# Reading a Nanobody Interface on a TusA-Family Protein, One Mutation Set at a Time

The target is a sulfurtransferase TusA family protein from the TACK group of archaea, and the sequence shown may be one domain of it. The binder is a nanobody of 115 residues.

Target sequence: MDIEKLDVRGKMCPLPVAFTKRKLDAMASGQLLEVTGEGELEFDNVQRWVKNQGHEVVEASRSGGEFKVLVKKR

Starting nanobody sequence: EVQLVESGGGLVQAGESLRLSCAASGSISGVEAMGWYRQPPGKQREGVAAILSDDEAFYAESVKGRFAISKANAKNTVYLQMNSLRPEDTAVYYCKVDTETDDYWGQGTQVTVSS

Predicted starting complex, target first:
């Protein structure tokens, strides 16, 4: 299974959400997207937005100020 | 060398409006997003609003419904309409252009909202 990737490290709110949405809009239902970014606010915002849109947060983790969120498009 | 120049800042009373403008001094190719960021006194810089190349706009929760971002692509200009201003909106406002390869920052314009 190929996982799409999006790197939003260095981007501040609201860009991580904005770029995540753009990427997901180009994907098919059931595909996986790994979002890599930075910052606690950005981490929370991406997860909240993804869930509010009906996508699945398969995994979410933070390490060393960076985060990864694995999203399954609905 | 591309430079971004903000204008439209100033001192206003709570409840009033301001419109910020940011113009590029040169050509920028590969623009992905244009946006506004602010640094309140004694705080870290925070995102306010961004507009993507397809004109979709995104906002911080604290400004939704009060601020509107727009752009004029032919002029490489981004705008921020700030309505119903509050004292907590007081900050230096910076525009930023994100391209596929680089980020460009403006020098900032002061917005002060007195109660």

Numbering runs sequentially along each chain, so the nanobody numbers follow no antibody scheme.

The site on the target is a short loop, Met12, Cys13 and Pro14, followed by a helix that offers Leu15, Ala18, Phe19, Lys21, Arg22 and Asp25. It is a greasy patch with a mostly positive edge, and Lys11 lies just before it in sequence. All structures and outcomes here are computed, not measured: they come from a model's own judgment of the interface, and real binding is untested. Each design is compared with the parent, meaning the best design so far.

## Serine in place of Ala50 and Thr101

Ala50 is in CDR2 of the nanobody and Thr101 is in CDR3. What happens when both become serine, a small polar residue?

Result: The design ranks about level with the parent, which stays. Ala50 rests against target Leu15, whereas Ser50 touches Pro14 instead. Position 101 has no lasting contact before or after. One small contact replaces another, which probably explains the near tie.

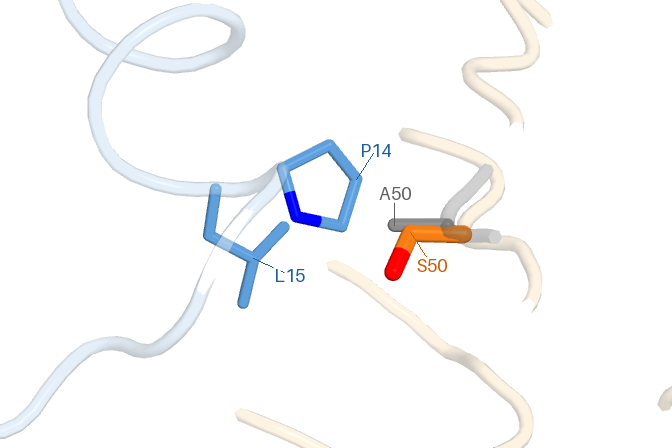
Serine in place of Ala50, near target Pro14 and Leu15; old side chain gray, new one orange, target residues blue. The close-ups each come from a single predicted structure, whose polar contacts are dashed; some don't hold up in repeat predictions, and the text doesn't count them.

## Lysine in place of Ala57, tyrosine in place of Phe58

These neighbors are both in CDR2. Does a positive charge at 57, beside a hydroxyl added to the ring at 58, help?

Result: Predicted binding is weaker, and the parent stays. In the parent, Phe58 nestles among target Pro14, Ala18 and Lys21, while Ala57 touches nothing steadily. The model cannot place the new side chains reliably. The added lysine may be unwelcome near the target's own Lys21, but the two mutations are not separated.

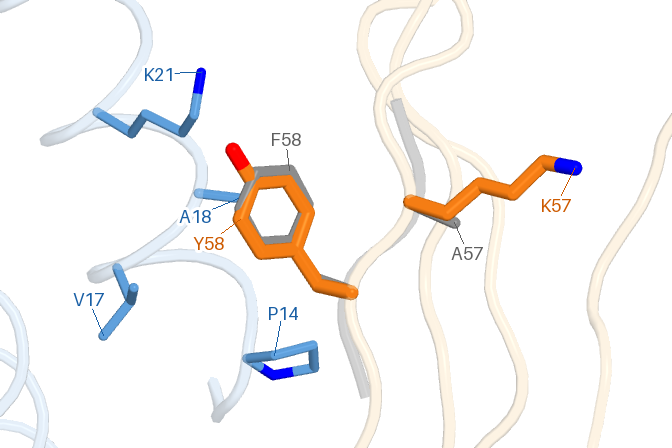
Tyrosine in place of Phe58 and lysine in place of Ala57, with target Pro14, Val17, Ala18 and Lys21.

## Proline in place of Glu56, arginine in place of Phe58, glutamine in place of Tyr59

Three consecutive stretches of CDR2 chemistry change here: an acid, an aromatic ring and a tyrosine. Can the loop absorb that?

Result: This design ranks lower than the parent, which is kept. Glu56 had formed a salt bridge with target Lys21, Phe58 had covered Pro14, Ala18 and Lys21, and Tyr59 had only grazed Pro14. No dependable new placement emerges. Trading an acid for an uncharged residue and a ring for a positive one likely suits Lys21 badly.

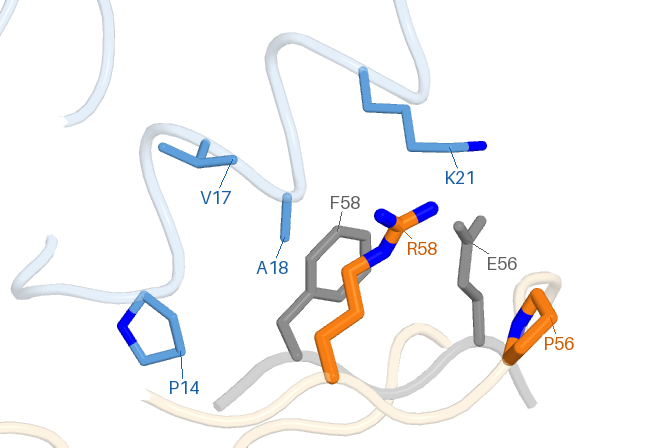
Arginine in place of Phe58 and proline in place of Glu56, laid onto the earlier design's pose, with target Pro14, Val17, Ala18 and Lys21.

## Phenylalanine in place of Leu52, serine in place of Thr101

Leu52 is in CDR2; Thr101 is in CDR3. Is a flat aromatic ring a better fit at 52 than a branched aliphatic chain?

Result: Predicted binding is stronger, and this design becomes the parent. Leu52 touched target Ala18, Phe19 and Arg22; Phe52 keeps all three and adds Leu15. Glu56 also gains a salt bridge with Arg22. Position 101 still makes no steady contact, so the larger ring is the likelier source of the gain, though the pair was tested together.

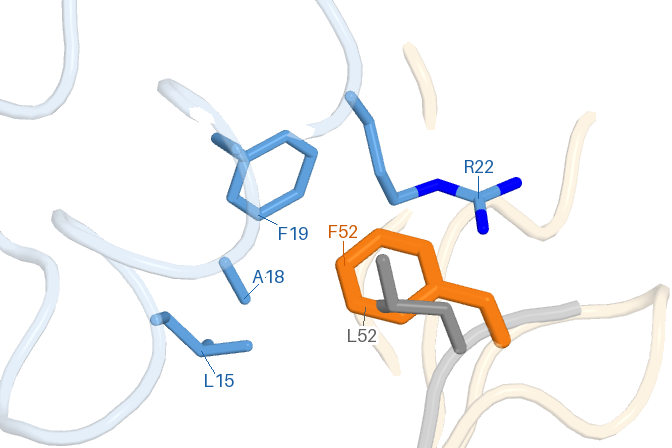
Phenylalanine in place of Leu52, with target Leu15, Ala18, Phe19 and Arg22.

## Tryptophan in place of Glu32, glycine in place of Asp55

Glu32 belongs to CDR1 and Asp55 to CDR2. Would a large ring at 32 and a flexible glycine at 55 improve the surface?

Result: The design ranks far lower, so the parent stays. Glu32 lies against target Phe19, and Asp55 has no steady contact. The model finds no reliable position for either replacement. Tryptophan may simply be too bulky here, but glycine's share of the loss is unknown.

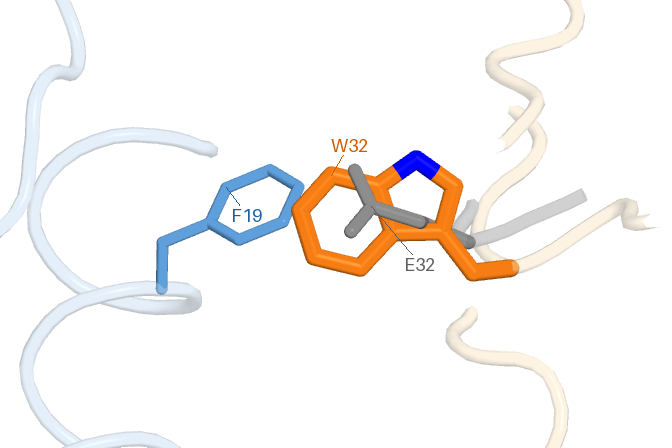
Tryptophan in place of Glu32, laid onto the earlier design's pose, with target Phe19.

## Tyrosine in place of Asp54, tryptophan in place of Phe58

Both positions are in CDR2. Can larger aromatics replace an acid and a medium-sized ring?

Result: Predicted binding is much weaker, and the parent is retained. Asp54 had paired with target Arg22 through a salt bridge, and Phe58 had filled the space by Pro14, Ala18 and Lys21. The new arrangement is not predicted with confidence. Losing the negative charge opposite Arg22 is a plausible cause, with the bulk at 58 untested on its own.

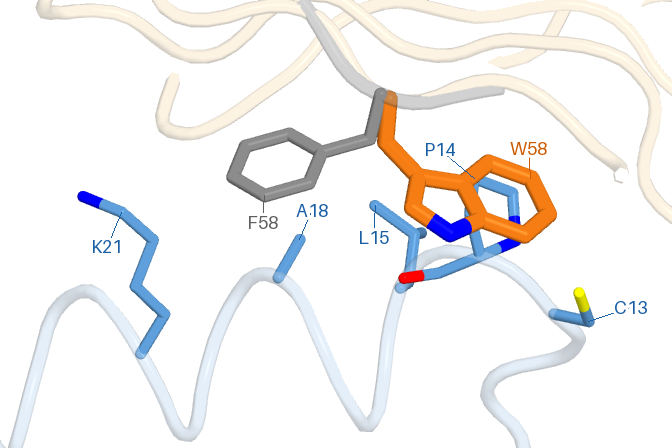
Tryptophan in place of Phe58, laid onto the earlier design's pose, with target Cys13, Pro14, Leu15, Ala18 and Lys21.

## Serine in place of Ala50, proline in place of Asp102

Serine returns at 50 in CDR2, now beside Phe52, and a rigid proline enters CDR3 at 102. Does the combination matter?

Result: Yes: this design ranks higher and becomes the parent. Yet Ser50 meets target Leu15 just as Ala50 did, and position 102 has no steady contact in either design. The contacts do not explain the gain. Proline may stiffen CDR3, but that is only a guess.

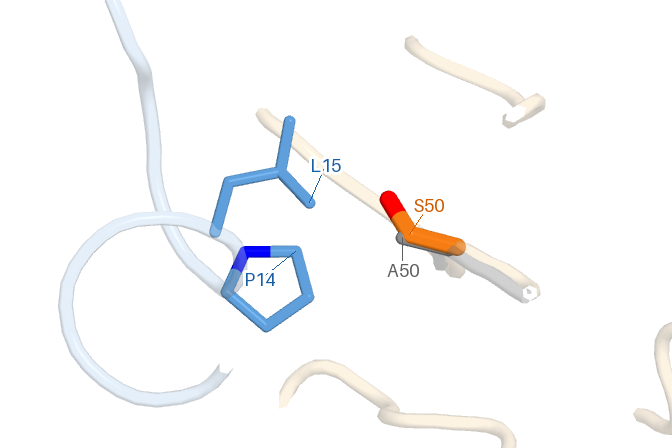
Serine in place of Ala50, with target Pro14 and Leu15.

## Tyrosine in place of Glu32, leucine in place of Phe58

CDR1 receives a ring at 32 while CDR2 loses one at 58. Is that a fair exchange?

Result: The design falls far below the parent, which stays, in predicted binding. Glu32 had rested on target Phe19; Phe58 had reached Pro14, Ala18, Lys21 and Arg22. Neither new side chain is placed dependably. Leucine has no flat ring to spread over that group, a likely part of the loss.

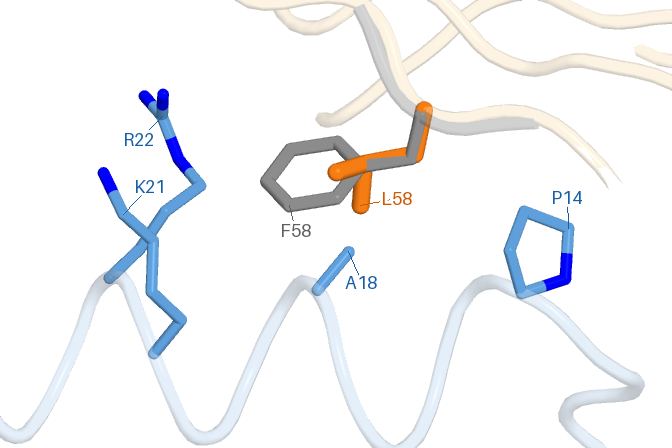
Leucine in place of Phe58, laid onto the earlier design's pose, with target Pro14, Ala18, Lys21 and Arg22.

## Leucine in place of Glu32, phenylalanine in place of Tyr59

Here a greasy residue enters CDR1 at 32, and Tyr59 in CDR2 loses its hydroxyl. Does more hydrophobic character pay?

Result: Predicted binding is weaker; the parent stays. Leu32 still touches target Phe19, as Glu32 did, while Phe59 loses Tyr59's faint contact with Pro14. So little changes at the surface that the contacts do not really account for the drop.

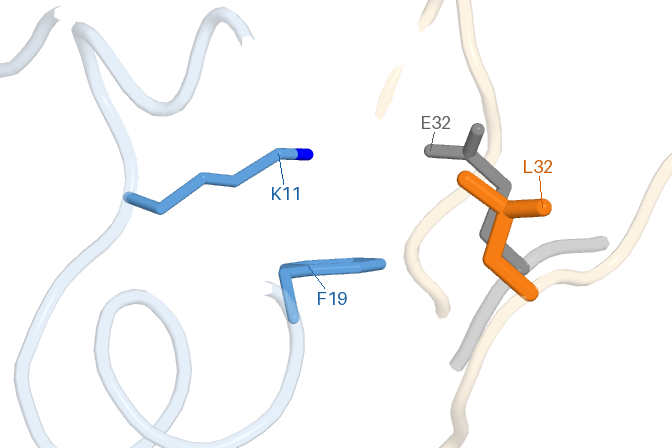
Leucine in place of Glu32, with target Lys11 and Phe19.

## Asparagine in place of Asp54, arginine in place of Tyr59, glutamine in place of Asp98

Two acids, one in CDR2 and one in CDR3, become neutral amides, and Tyr59 becomes positive. How much does charge count?

Result: The design ranks far lower, and the parent is kept. Asp54 had bridged to target Arg22 and Asp98 to Lys11, while Tyr59 only grazed Pro14. The replacements have no trustworthy pose. The loss of two negative charges facing positive residues probably contributes.

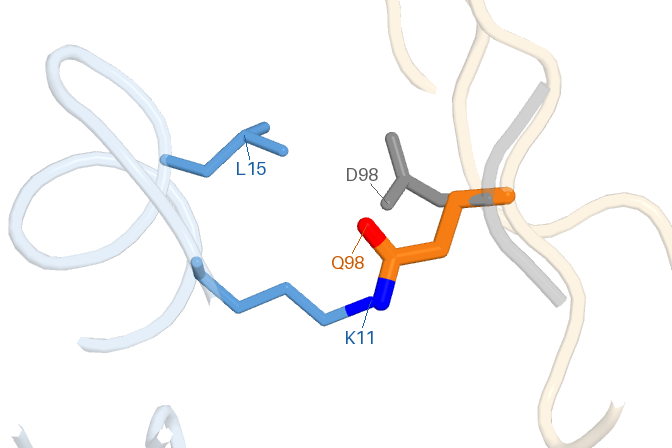
Glutamine in place of Asp98, laid onto the earlier design's pose, with target Lys11 and Leu15.

## Serine in place of Gly30, isoleucine in place of Phe52

Gly30 is in CDR1, and Phe52 is the CDR2 ring. Can a branched aliphatic chain do the ring's work?

Result: Predicted binding is weaker, so the parent stays. Ile52 holds target Phe19 and Arg22 but lets go of Leu15 and Ala18. Asp54 and Glu56 both lose their salt bridges with Arg22, though Ala33 gains Leu15 and Phe19. Position 30 touches nothing steadily. The smaller side chain likely covers the helix less well.

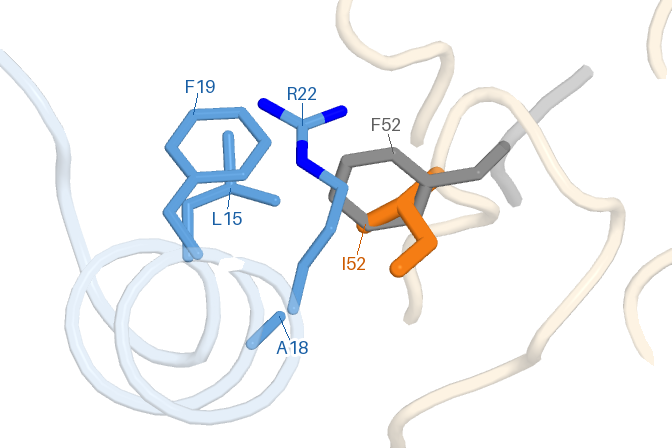
Isoleucine in place of Phe52, with target Leu15, Ala18, Phe19 and Arg22.

## Alanine in place of Asp54, valine in place of Thr99

Asp54 in CDR2 is cut back to a methyl group, and Thr99 in CDR3 loses its hydroxyl. What is left?

Result: Much weaker predicted binding; the parent stays. Asp54's salt bridge with target Arg22 cannot form from alanine, which has no charge. Thr99 had only a marginal contact with Lys11. No confident placement is available for the new pair, but the missing acid is the more obvious suspect.

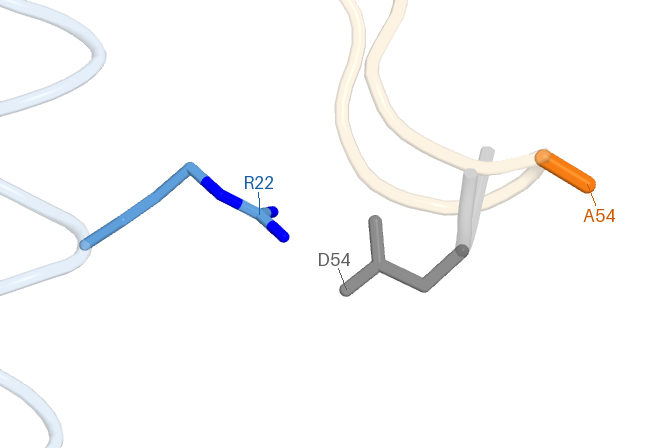
Alanine in place of Asp54, laid onto the earlier design's pose, with target Arg22.

## Methionine in place of Phe52, leucine in place of Phe58

Both CDR2 phenylalanines become flexible or branched aliphatic residues. Is grease alone enough?

Result: This design ranks lower, and the parent remains. Met52 keeps target Phe19 and Arg22 but drops Leu15 and Ala18; Leu58 keeps only Pro14. Glu56 loses Lys21 altogether. New contacts, including a hydrogen bond from the Lys96 side chain to the backbone of Gly10, do not make up for this. The two rings appear to cover more than their replacements.

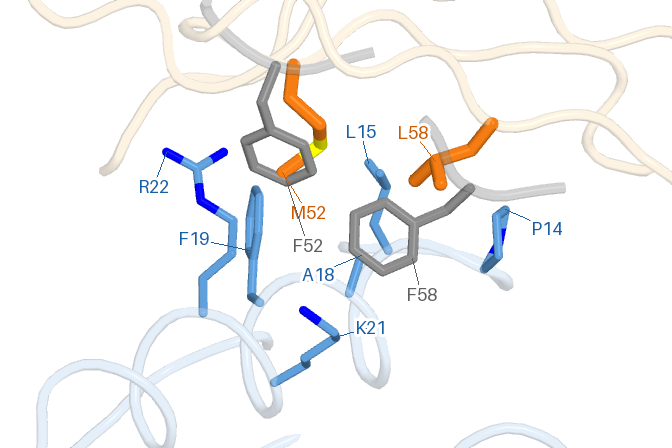
Methionine in place of Phe52 and leucine in place of Phe58, with target Pro14, Leu15, Ala18, Phe19, Lys21 and Arg22.

## Leucine in place of Phe52, glutamate in place of Asp54, tyrosine in place of Phe58

All three are in CDR2. Glutamate keeps the charge at 54 on a longer arm. Does that preserve the interface?

Result: The design ranks far lower; the parent stays. Leu52 touches only target Ala18, and Tyr58 retains Pro14 and Ala18 but loses Lys21 and Arg22. Glu54 lies against Arg22 without the salt bridge Asp54 made. The longer acid is probably a poorer match, though three mutations share the loss.

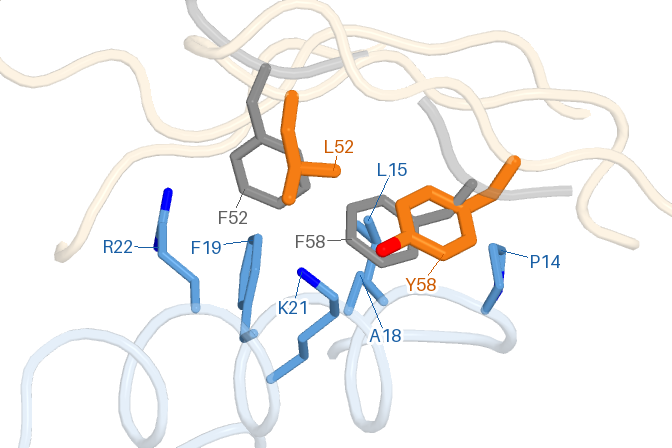
Tyrosine in place of Phe58 and leucine in place of Phe52, with target Pro14, Leu15, Ala18, Phe19, Lys21 and Arg22.

## Tryptophan in place of Phe52, leucine in place of Glu56

If a ring suits 52 in CDR2, does a bigger one suit it too, with a greasy neighbor at 56?

Result: Predicted binding is far weaker, and the parent is kept. Phe52 had covered target Leu15, Ala18, Phe19 and Arg22, while Glu56 had bridged to Lys21 and Arg22. The new pose is unreliable. Leucine cannot supply the charge those two residues met, and tryptophan may be oversized.

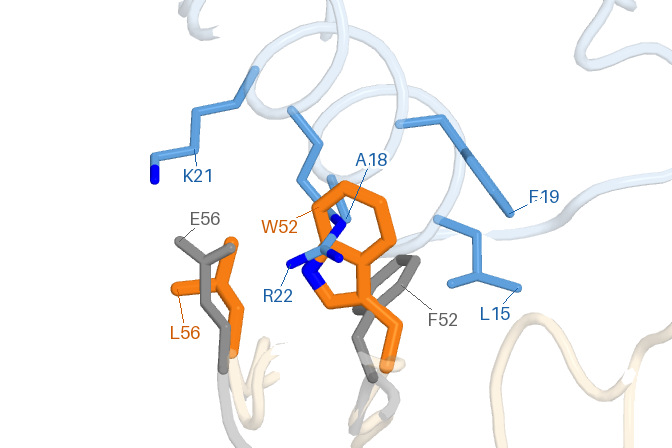
Tryptophan in place of Phe52 and leucine in place of Glu56, laid onto the earlier design's pose, with target Leu15, Ala18, Phe19, Lys21 and Arg22.

## Leucine in place of Glu56, tryptophan in place of Phe58, tyrosine in place of Asp98

Two acids, in CDR2 and CDR3, give way to uncharged residues, and the ring at 58 grows. Can size offset charge?

Result: Not in this prediction: the design ranks far below the parent, which stays. Gone are the acids that paired with target Lys21 and Arg22 (Glu56) and with Lys11 (Asp98). No new contacts can be read with confidence. The lost charge is a likely factor, but not an isolated one.

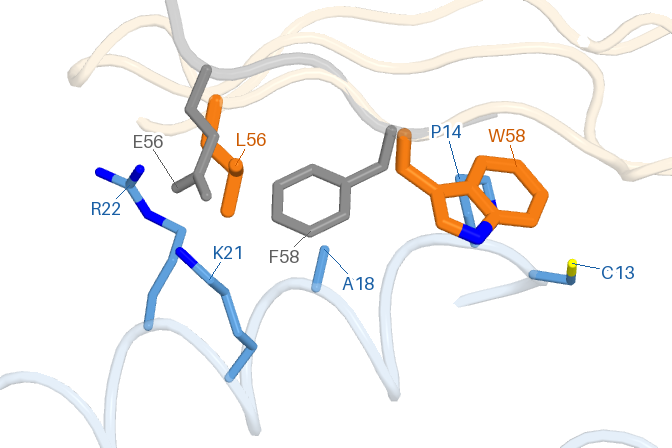
Tryptophan in place of Phe58 and leucine in place of Glu56, laid onto the earlier design's pose, with target Cys13, Pro14, Ala18, Lys21 and Arg22.

## Threonine in place of Asp54, tyrosine in place of Phe58, glutamate in place of Asp98

CDR2 loses an acid at 54 and gains a hydroxyl at 58; CDR3 keeps its charge at 98 on a longer chain. Which features matter?

Result: Predicted binding is much weaker, and the parent stays. Threonine has no charge to offer target Arg22, Asp54's former partner. The model cannot settle the positions of Tyr58 or Glu98 either, so the fate of the Lys11 bridge is unclear.

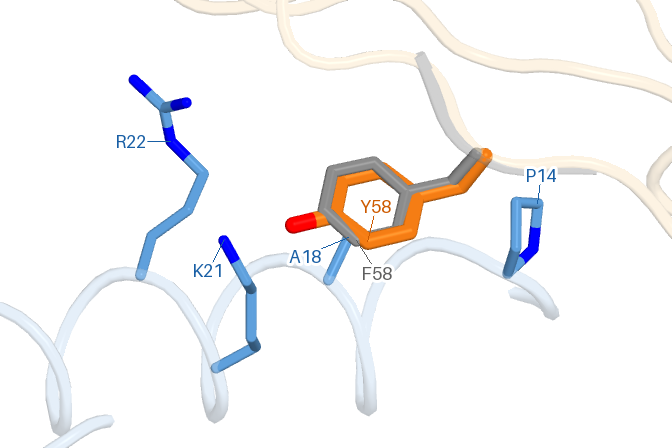
Tyrosine in place of Phe58, laid onto the earlier design's pose, with target Pro14, Ala18, Lys21 and Arg22.

## Histidine in place of Ala33, glycine in place of Asp55, valine in place of Asp103

CDR1 gains a ring at 33, while CDR2 and CDR3 each lose an acid. What does the balance look like?

Result: The design ranks far higher and becomes the parent. His33 lies firmly against target Leu15, which Ala33 only brushed, and Ser50 adds Pro14. On the other side, Asp98 and Asp103 no longer bridge to Lys11, and Glu32 leaves Phe19. Position 55 has no steady contact either way. Histidine's larger surface may help, but the contacts do not explain so large a gain.

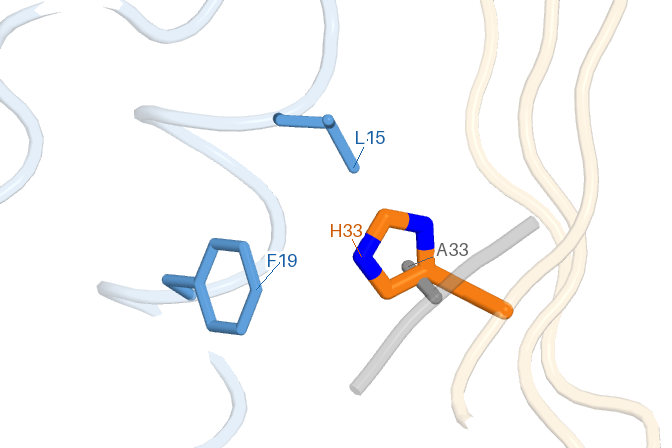
Histidine in place of Ala33, with target Leu15 and Phe19.

## The final design

The last design is the best overall, and its predicted binding is far stronger than the starting nanobody's.

Final nanobody sequence: EVQLVESGGGLVQAGESLRLSCAASGSISGVEHMGWYRQPPGKQREGVASIFSDGEAFYAESVKGRFAISKANAKNTVYLQMNSLRPEDTAVYYCKVDTESPVYWGQGTQVTVSS

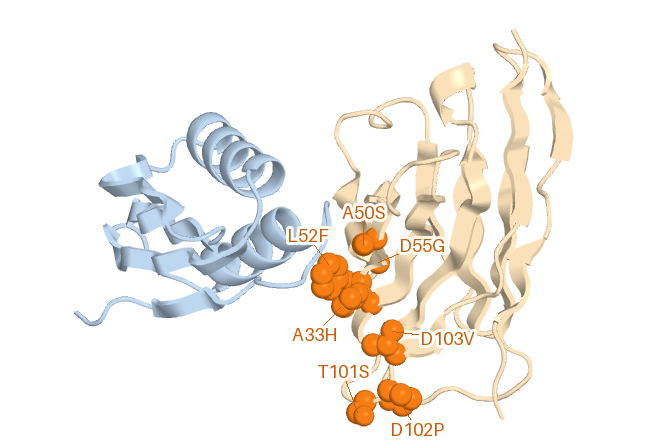
The whole final complex, target pale blue and binder pale orange, with side chains that differ from the start as orange spheres.

## What this target wants from a binder

The predictions favor a CDR2 that carries most of the interface. Position 52 wants phenylalanine, which spans target Leu15, Ala18, Phe19 and Arg22; leucine, isoleucine, methionine and tryptophan all appear in lower-ranked designs. Position 58 also favors phenylalanine, against Pro14, Ala18, Lys21 and Arg22. Tyrosine, leucine, tryptophan and arginine never accompany a gain there, though none was tried alone.

Around those rings, acids suit the positive edge. Aspartate at 54 pairs with Arg22, and every replacement, even glutamate, comes with a far lower rank, always alongside other mutations. Glutamate at 56 faces Lys21 and Arg22, despite nearby Asp25; proline and leucine there both accompany losses.

Small or medium side chains serve the Leu15 end: serine at 50 and, in the best design, histidine at 33. Tyr37, never varied, rests on Met12. The acids that reach Lys11 from CDR3 seem less essential, since the best design does without those bridges, yet replacing Asp98 itself never accompanies a gain.

What the predictions advise against is removing CDR2's acids, swapping its two phenylalanines, or replacing Glu32 with tryptophan, tyrosine or leucine. Because most mutations arrived in groups, these are leanings to test singly, not settled rules.